# Tuning a helical minibinder against a beta flower protein

The target was a 4-fold beta flower domain-containing protein from a Chloroflexota bacterium.

Target sequence: MAKKKRKERPGYIWNTYGDWCATLVDGHIWDLRGNWIGWIDENRDVYKADGEWIGTLSRDMRILRKRTARSRALQEHIPETPPKPELPARATLPPSFAELTYSEIDVLEEDPQAFQRISDLKKDMD

Starting binder: SPKDLTPEELKEAAREIVREFMREKGNRPLSKAELDELFARLVKAADGEEEIANIMVEVMDEMLQ

The two are predicted to dock like this:
Amino acid sequence: MAKKKRKERPGYIWNTYGDWCATLVDGHIWDLRGNWIGWIDENRDVYKADGEWIGTLSRDMRILRKRTARSRALQEHIPETPPKPELPARATLPPSFAELTYSEIDVLEEDPQAFQRISDLKKDMD
Amino acid sequence: SPKDLTPEELKEAAREIVREFMREKGNRPLSKAELDELFARLVKAADGEEEIANIMVEVMDEMLQ
């Protein structure tokens, strides 16, 4: 019989407007064209391909940060670009999103180019 | 020092800052610019401590939203 594969369902990353912004597979983030653009860690903290932290992936699959959040040093341990997985051509319908408070920022709403922007931060910047 | 305060003491200090700010503005709904000004005052009161600033700024969510 064909060998059993571990299934990893894709996650759809949204902004608050309900736009499909990226796809999450096995902790790695892909843009809609299939380019690897970042990853999440075990705390659901979101990193760009250059190691810049941009926020935390919420339960409703938005990238959120606190308005008080400070810049962080670039992550030193950047994973190797994984092989491109099978990516969906379309997202599902977006969920209903909880209203954000003043202290919460939707990163991709505030800066739609967040993943494309090359960081000028340093690894030991405080 | 804010570092010596409990989270509840920090929240109460933040509430006092918000109440004073609201009185200064005539107790009217705040504009976005005024919310940003109040935010800056709370961050300043947190004395550069991100965790303390988060605790204090969350009071804006409780009182103004």

All structures and binding effects described here came from computation, not experiment. Residues numbered up to 65 belong to the binder; every higher number mentioned belongs to the target.

The site comprised two target stretches, Lys66 to Arg70 and Thr101 to Ser103, facing the binder's second and third helices. Binder Leu35, Phe39 and Met60 surrounded target Tyr102, while Asp36 and Asp61 supplied hydrogen bonds. Each candidate was made from, and compared with, the best design so far, and its swaps were kept only if it did better.

## The third helix and its partner loops

P2V, N54E and L64F together made a far weaker predicted binder. Asn54, on helix 3, had rested against target Lys66, while Pro2 and Leu64 had no lasting contacts. The candidate could not be placed reliably on the target, leaving the cause unclear.

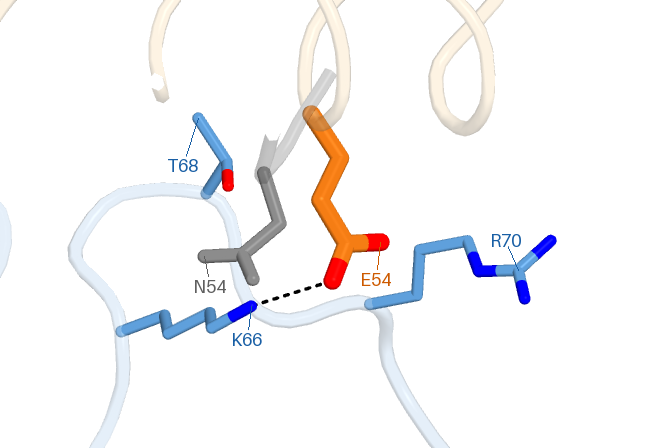
N54E with target Lys66, Thr68 and Arg70; the old side chain is gray, the new one orange and target residues blue. The close-ups each come from a single predicted structure, whose polar contacts are dashed; the text counts only contacts that most of the models share.

With D36F, E49D, N54H and D61S, the modelled hold loosened sharply, and no dependable complex emerged. Asp36 had hydrogen-bonded to target Tyr102, and Asp61 to Thr101, Ser103 and the loop's backbone. Phenylalanine lacks a polar group and serine has a shorter reach, so lost hydrogen bonds were a plausible cause.

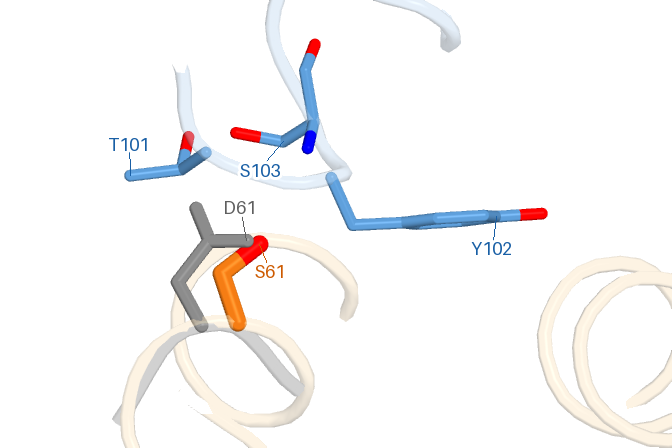
D61S, overlaid on the earlier pose, with target Thr101, Tyr102 and Ser103.

The predicted call for F39H, E50S, E58Q and M60Q was a large loss, with placement uncertain. Phe39 had lain against target Arg67, Thr68 and Tyr102, and Met60 against Tyr102; more polar replacements may have suited that patch poorly. The swaps also removed Glu50 beside Arg70 and the charge that paired Glu58 with Lys66.

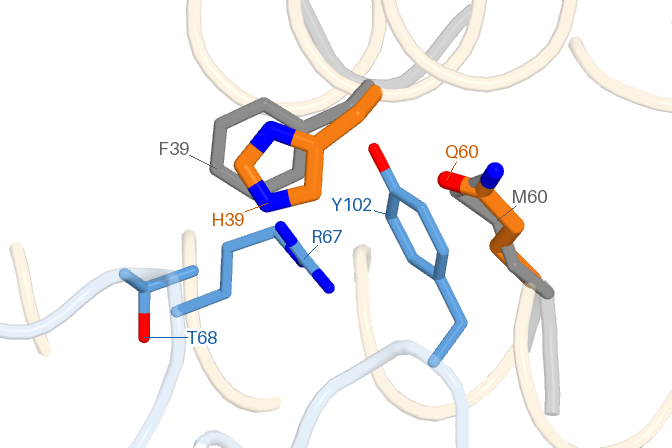
F39H and M60Q, overlaid on the earlier pose, with target Arg67, Thr68 and Tyr102.

## Around target Tyr102 and Arg70

P7L, A13R and L35K appeared to boost predicted binding, and this became the best design so far. Positions 7 and 13, on helix 1, stayed out of steady contact. Lys35 leaned on target Tyr102 as leucine had, probably through its long hydrocarbon stem, and binder Val57 gained contact with Ser103. No single swap could be credited.

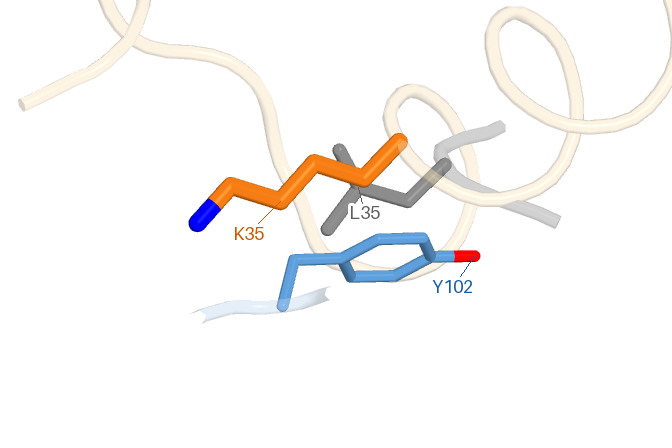
L35K beside target Tyr102.

Adding D36E, E50R and Q65N gave a much weaker predicted binder with no trustworthy placement. Glu50 had nestled against target Ala69 and Arg70, so arginine there risked repulsion. Glutamate's extra carbon at 36 may also have misplaced the hydrogen bond to Tyr102.

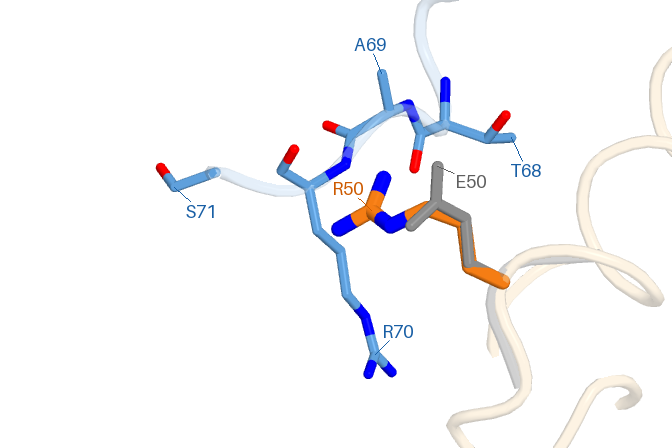
E50R, overlaid on the earlier pose, with target Thr68, Ala69, Arg70 and Ser71.

With D36E, G48S, E49R and D61N, the computed grip slackened greatly and the binder's position became uncertain. Gly48's backbone had hydrogen-bonded to target Arg70, and serine may have reshaped that turn. Asn61 retained aspartate's size but lacked the charge that strengthens bonds to hydroxyl and backbone NH groups, such as those of Ser103.

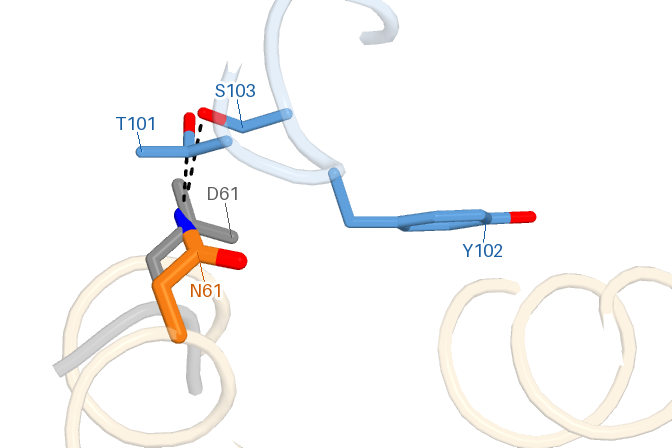
D61N with target Thr101, Tyr102 and Ser103.

The computed verdict on E58T, D61T and Q65D was a loss. Thr58 gave up the salt bridge to target Lys66. Thr61 touched Tyr102 and Ser103 but made none of aspartate's hydrogen bonds, Asp65 had no steady partner, and Val57 parted from Ser103. Simple contact apparently did not replace the polar links.

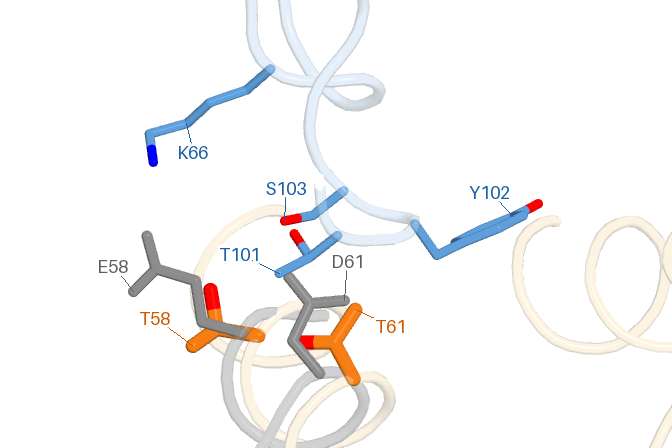
D61T and E58T with target Lys66, Thr101, Tyr102 and Ser103.

## The middle of the binding face

F39M, N54S and V57K appeared to compromise modelled binding severely, leaving no convincing complex. Val57 had fitted against target Thr68 and Ser103, where a long, charged lysine may have been hard to accommodate. Methionine, though hydrophobic, lacked the flat ring that Phe39 had presented to Arg67, Thr68 and Tyr102.

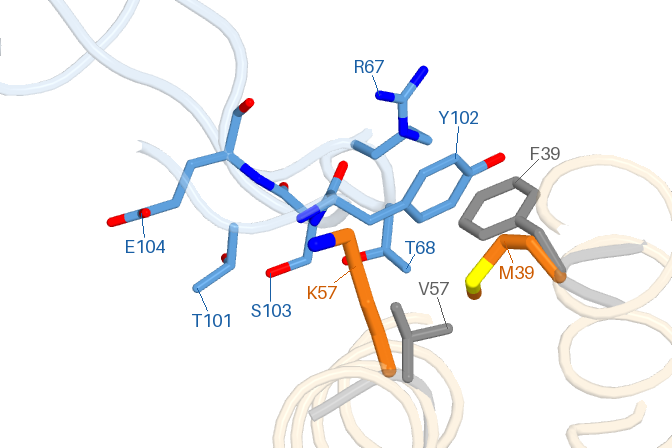
F39M and V57K, overlaid on the earlier pose, with target residues including Arg67, Thr68, Tyr102 and Ser103.

The candidate carrying K35Y, D36E and N54Q was predicted to bind far more weakly, and its placement was unresolved. Lys35 and Asp36 had both met target Tyr102, and Asn54 had met Lys66. Every replacement was bulkier, so crowding was possible, though the contacts could not confirm it.

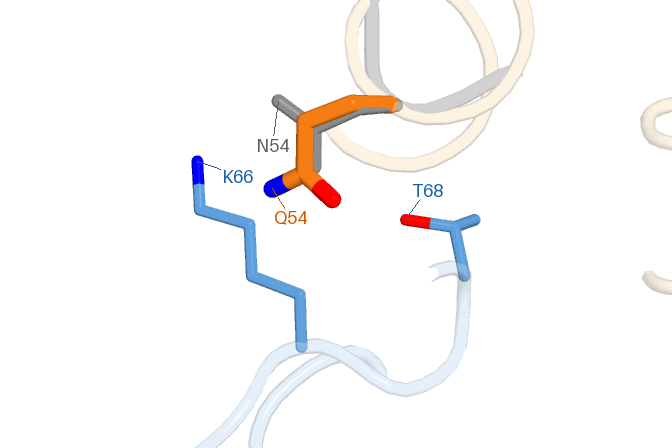
N54Q, overlaid on the earlier pose, with target Lys66 and Thr68.

With S31N, K35A and M60V, the predicted hold tightened, and all three swaps were carried forward. Asn31, like serine, had no steady partner. Val60 kept methionine's contact with target Tyr102, Leu38 joined it, and Ala35 and Phe39 made backbone hydrogen bonds to that tyrosine. Asp36 traded its bond to Tyr102 for a salt bridge with Arg67, while Lys32 left both Tyr102 and the like-charged Arg67. Smaller side chains may have let the tyrosine settle closer to helix 2.

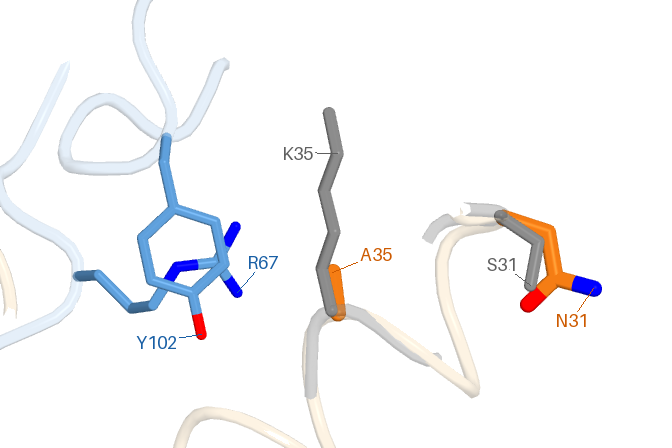
K35A and S31N, with the old binder overlaid on the new pose, near target Arg67 and Tyr102.

The prediction for L38Q, F39M and E50I was a heavy loss, without a reliable bound arrangement. Leu38 had flanked target Tyr102, Phe39 had covered Arg67 and Thr68, and Glu50 had lain along Arg70. Added polarity at 38, the missing ring or the missing acid could each have contributed.

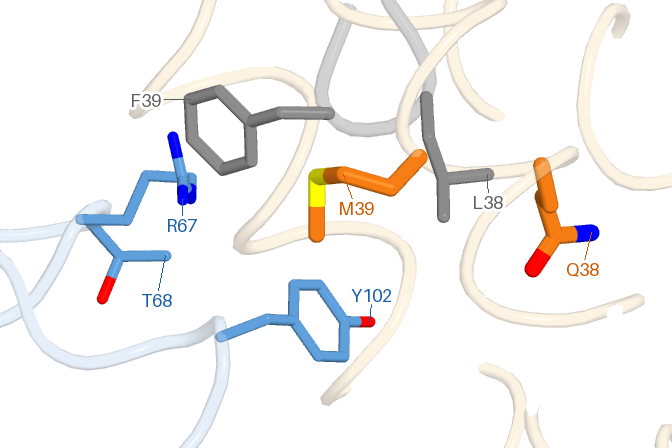
F39M and L38Q with target Arg67, Thr68 and Tyr102.

A35D, L38F, F39H and V57L appeared to damage computed binding badly, and no clear fit was found. All four original residues had engaged target Tyr102. Extra bulk at 38 and 57, with more polar groups at 35 and 39, probably suited this close-fitting region poorly.

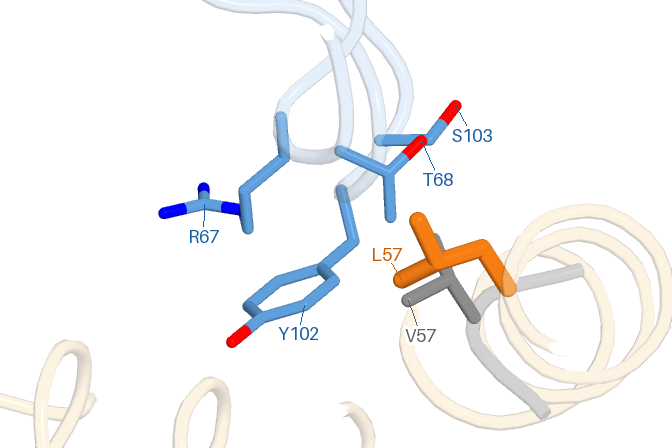
V57L with target Arg67, Thr68, Tyr102 and Ser103.

## The charged rim and the binder's body

P29R, K32L, A35K and N54E yielded a stronger predicted binder, which became the best design so far. Where proline had no partner, Arg29 formed a salt bridge with target Glu99. Glu54 still touched Thr68 but exchanged asparagine's hydrogen bond there for a salt bridge with Arg70. Leu32 rested on Glu109, whereas lysine had rested on Glu110, and Lys35 kept the backbone bond to Tyr102 while adding packing.

The new charge pairs plausibly outweighed Asp36's new proximity to the like-charged Glu110. N54E had earlier belonged to a losing candidate, a reminder that a group's outcome need not apply to each swap.

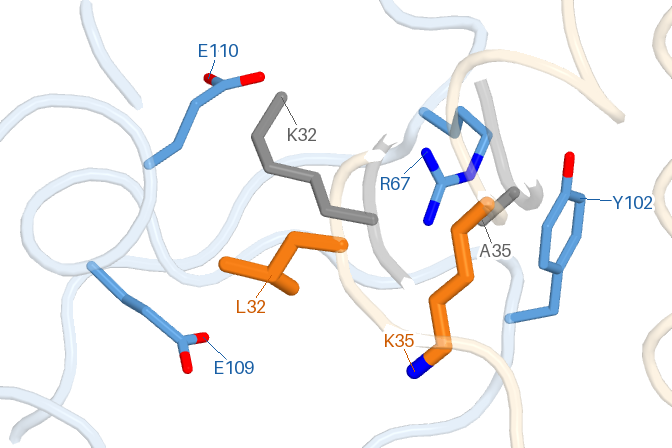
A35K and K32L with target Arg67, Tyr102, Glu109 and Glu110.

With L10Q, M56F and L64F, the modelled hold loosened greatly. None of these positions steadily touched the target before or after, yet the binder shifted. Leu32 left Glu109 and Glu54 lost its bridge to Arg70, although Asp36 also moved clear of Glu110. Altered packing within the binder may have disturbed its binding face.

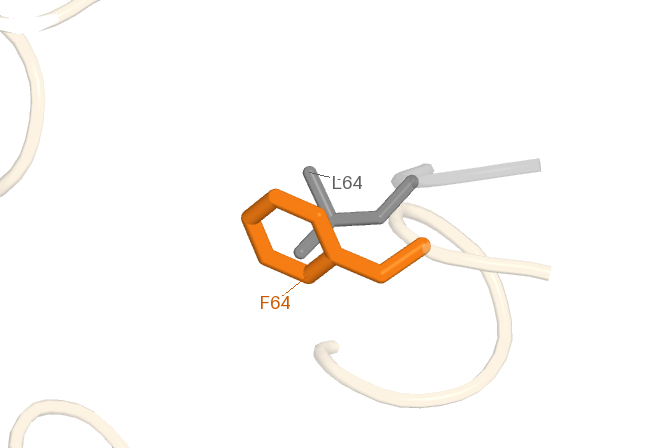
L64F, with the old binder overlaid on the new pose and no target residue near enough to draw.

## Along helices 2 and 3

The computed call for L32V, V60I and D61V was a large loss, with no secure placement. Leu32 had touched target Glu109, and Val60 Tyr102; both positions stayed hydrophobic. The likeliest problem was Val61, whose side chain could not reproduce aspartate's hydrogen bonds to Ser103 and the loop's backbone, though it was not tested alone.

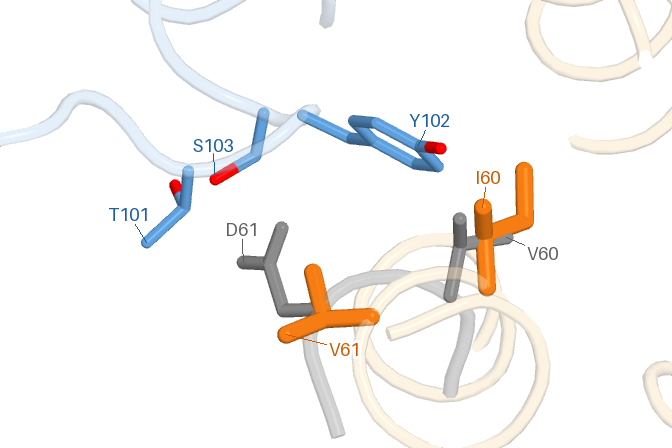
D61V and V60I with target Thr101, Tyr102 and Ser103.

K35Y, E51D and E54N appeared to undermine predicted binding severely, leaving the complex ill-defined. Neutral Asn54 could not keep the salt bridge to target Arg70, which Glu51 had only grazed. A rigid ring at 35 may also have fitted beside Tyr102 less easily than flexible lysine.

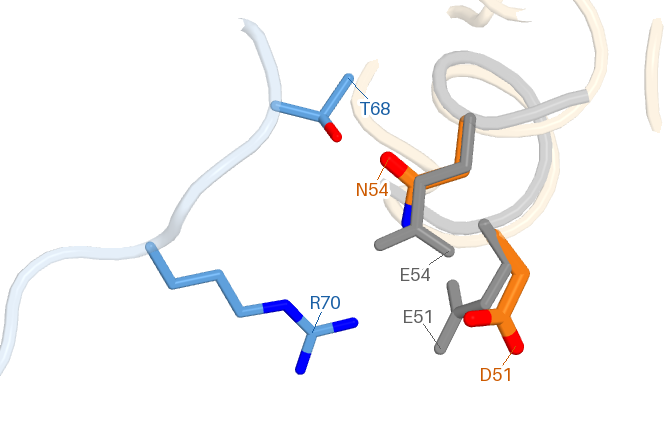
E54N and E51D, overlaid on the earlier pose, with target Thr68 and Arg70.

R29Q, L32D and D36N produced a weaker predicted binder. Gln29 lost the bridge to target Glu99, and Asp32 set a negative charge beside Glu109. Asn36 reduced the salt bridge with Arg67 to a hydrogen bond, and Glu54's bridge to Arg70 also vanished. Poorer charge matching was the probable explanation.

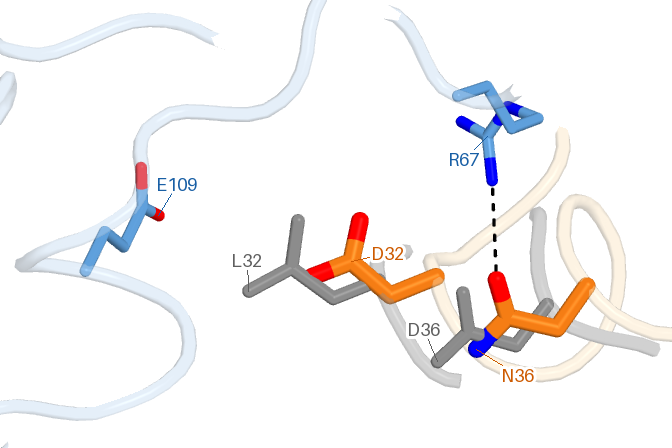
D36N and L32D with target Arg67 and Glu109.

With L32V, L42N, V57L and V60L, the expected hold loosened drastically, and the binder found no well-defined position. Val57 had sat among target Thr68, Tyr102 and Ser103, and Val60 against Tyr102, so longer leucines may have crowded the site. Leu42 had only brushed Tyr102, but polar asparagine could have unsettled the binder's own packing.

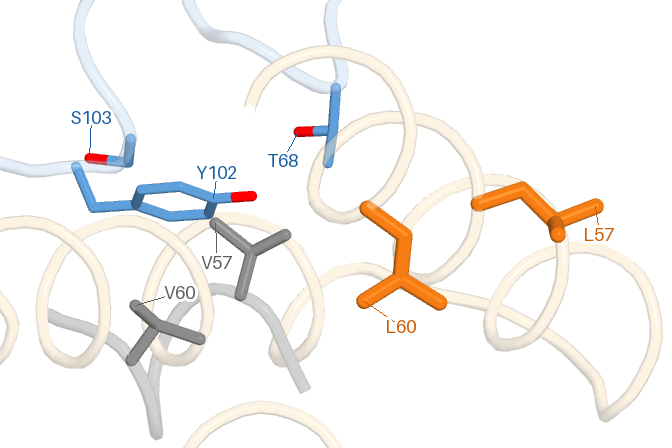
V57L and V60L, overlaid on the earlier pose, with target Thr68, Tyr102 and Ser103.

## The whole interface

The best design overall was the candidate that added P29R, K32L, A35K and N54E. Relative to the start, it carried P7L, A13R, P29R, S31N, K32L, L35K, N54E and M60V. Its predicted binding was far better, and its interface was modelled with confidence.

Final binder: SPKDLTLEELKERAREIVREFMREKGNRRLNLAEKDELFARLVKAADGEEEIAEIMVEVVDEMLQ

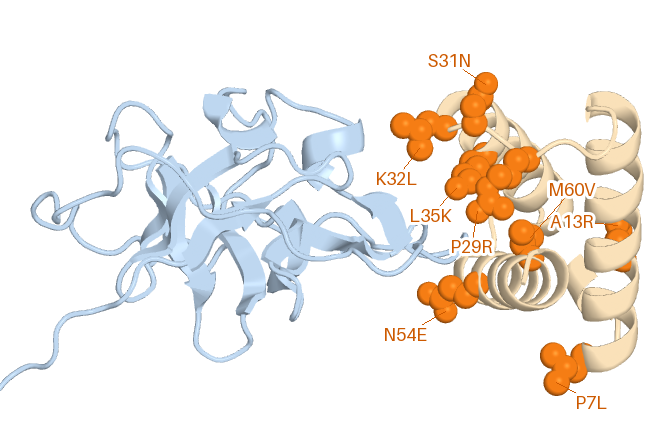
The final complex, with the target pale blue, the binder pale orange and side chains that differ from the start as orange spheres.

Because swaps always came in groups, the preferences at single positions remained inferences. At the centre, the predictions favored a close fit around target Tyr102: aromatic Phe39, hydrophobic Leu38 and compact valines at 57 and 60. Either alanine or lysine at 35 allowed a backbone hydrogen bond to the tyrosine. Alongside them, Asp61 bonded to Ser103 and the neighbouring backbone, and every candidate that replaced it fared worse.

At the rim, the predictions favored complementary charges: binder Arg29 for target Glu99, Asp36 for Arg67, and Glu50 and Glu54 for Arg70, with uncharged Leu32 against Glu109. They argued against removing those charges, lengthening Asp36, placing an acid beside Glu109, replacing Phe39, enlarging the two valines, or assuming that positions with no target contact were free to change.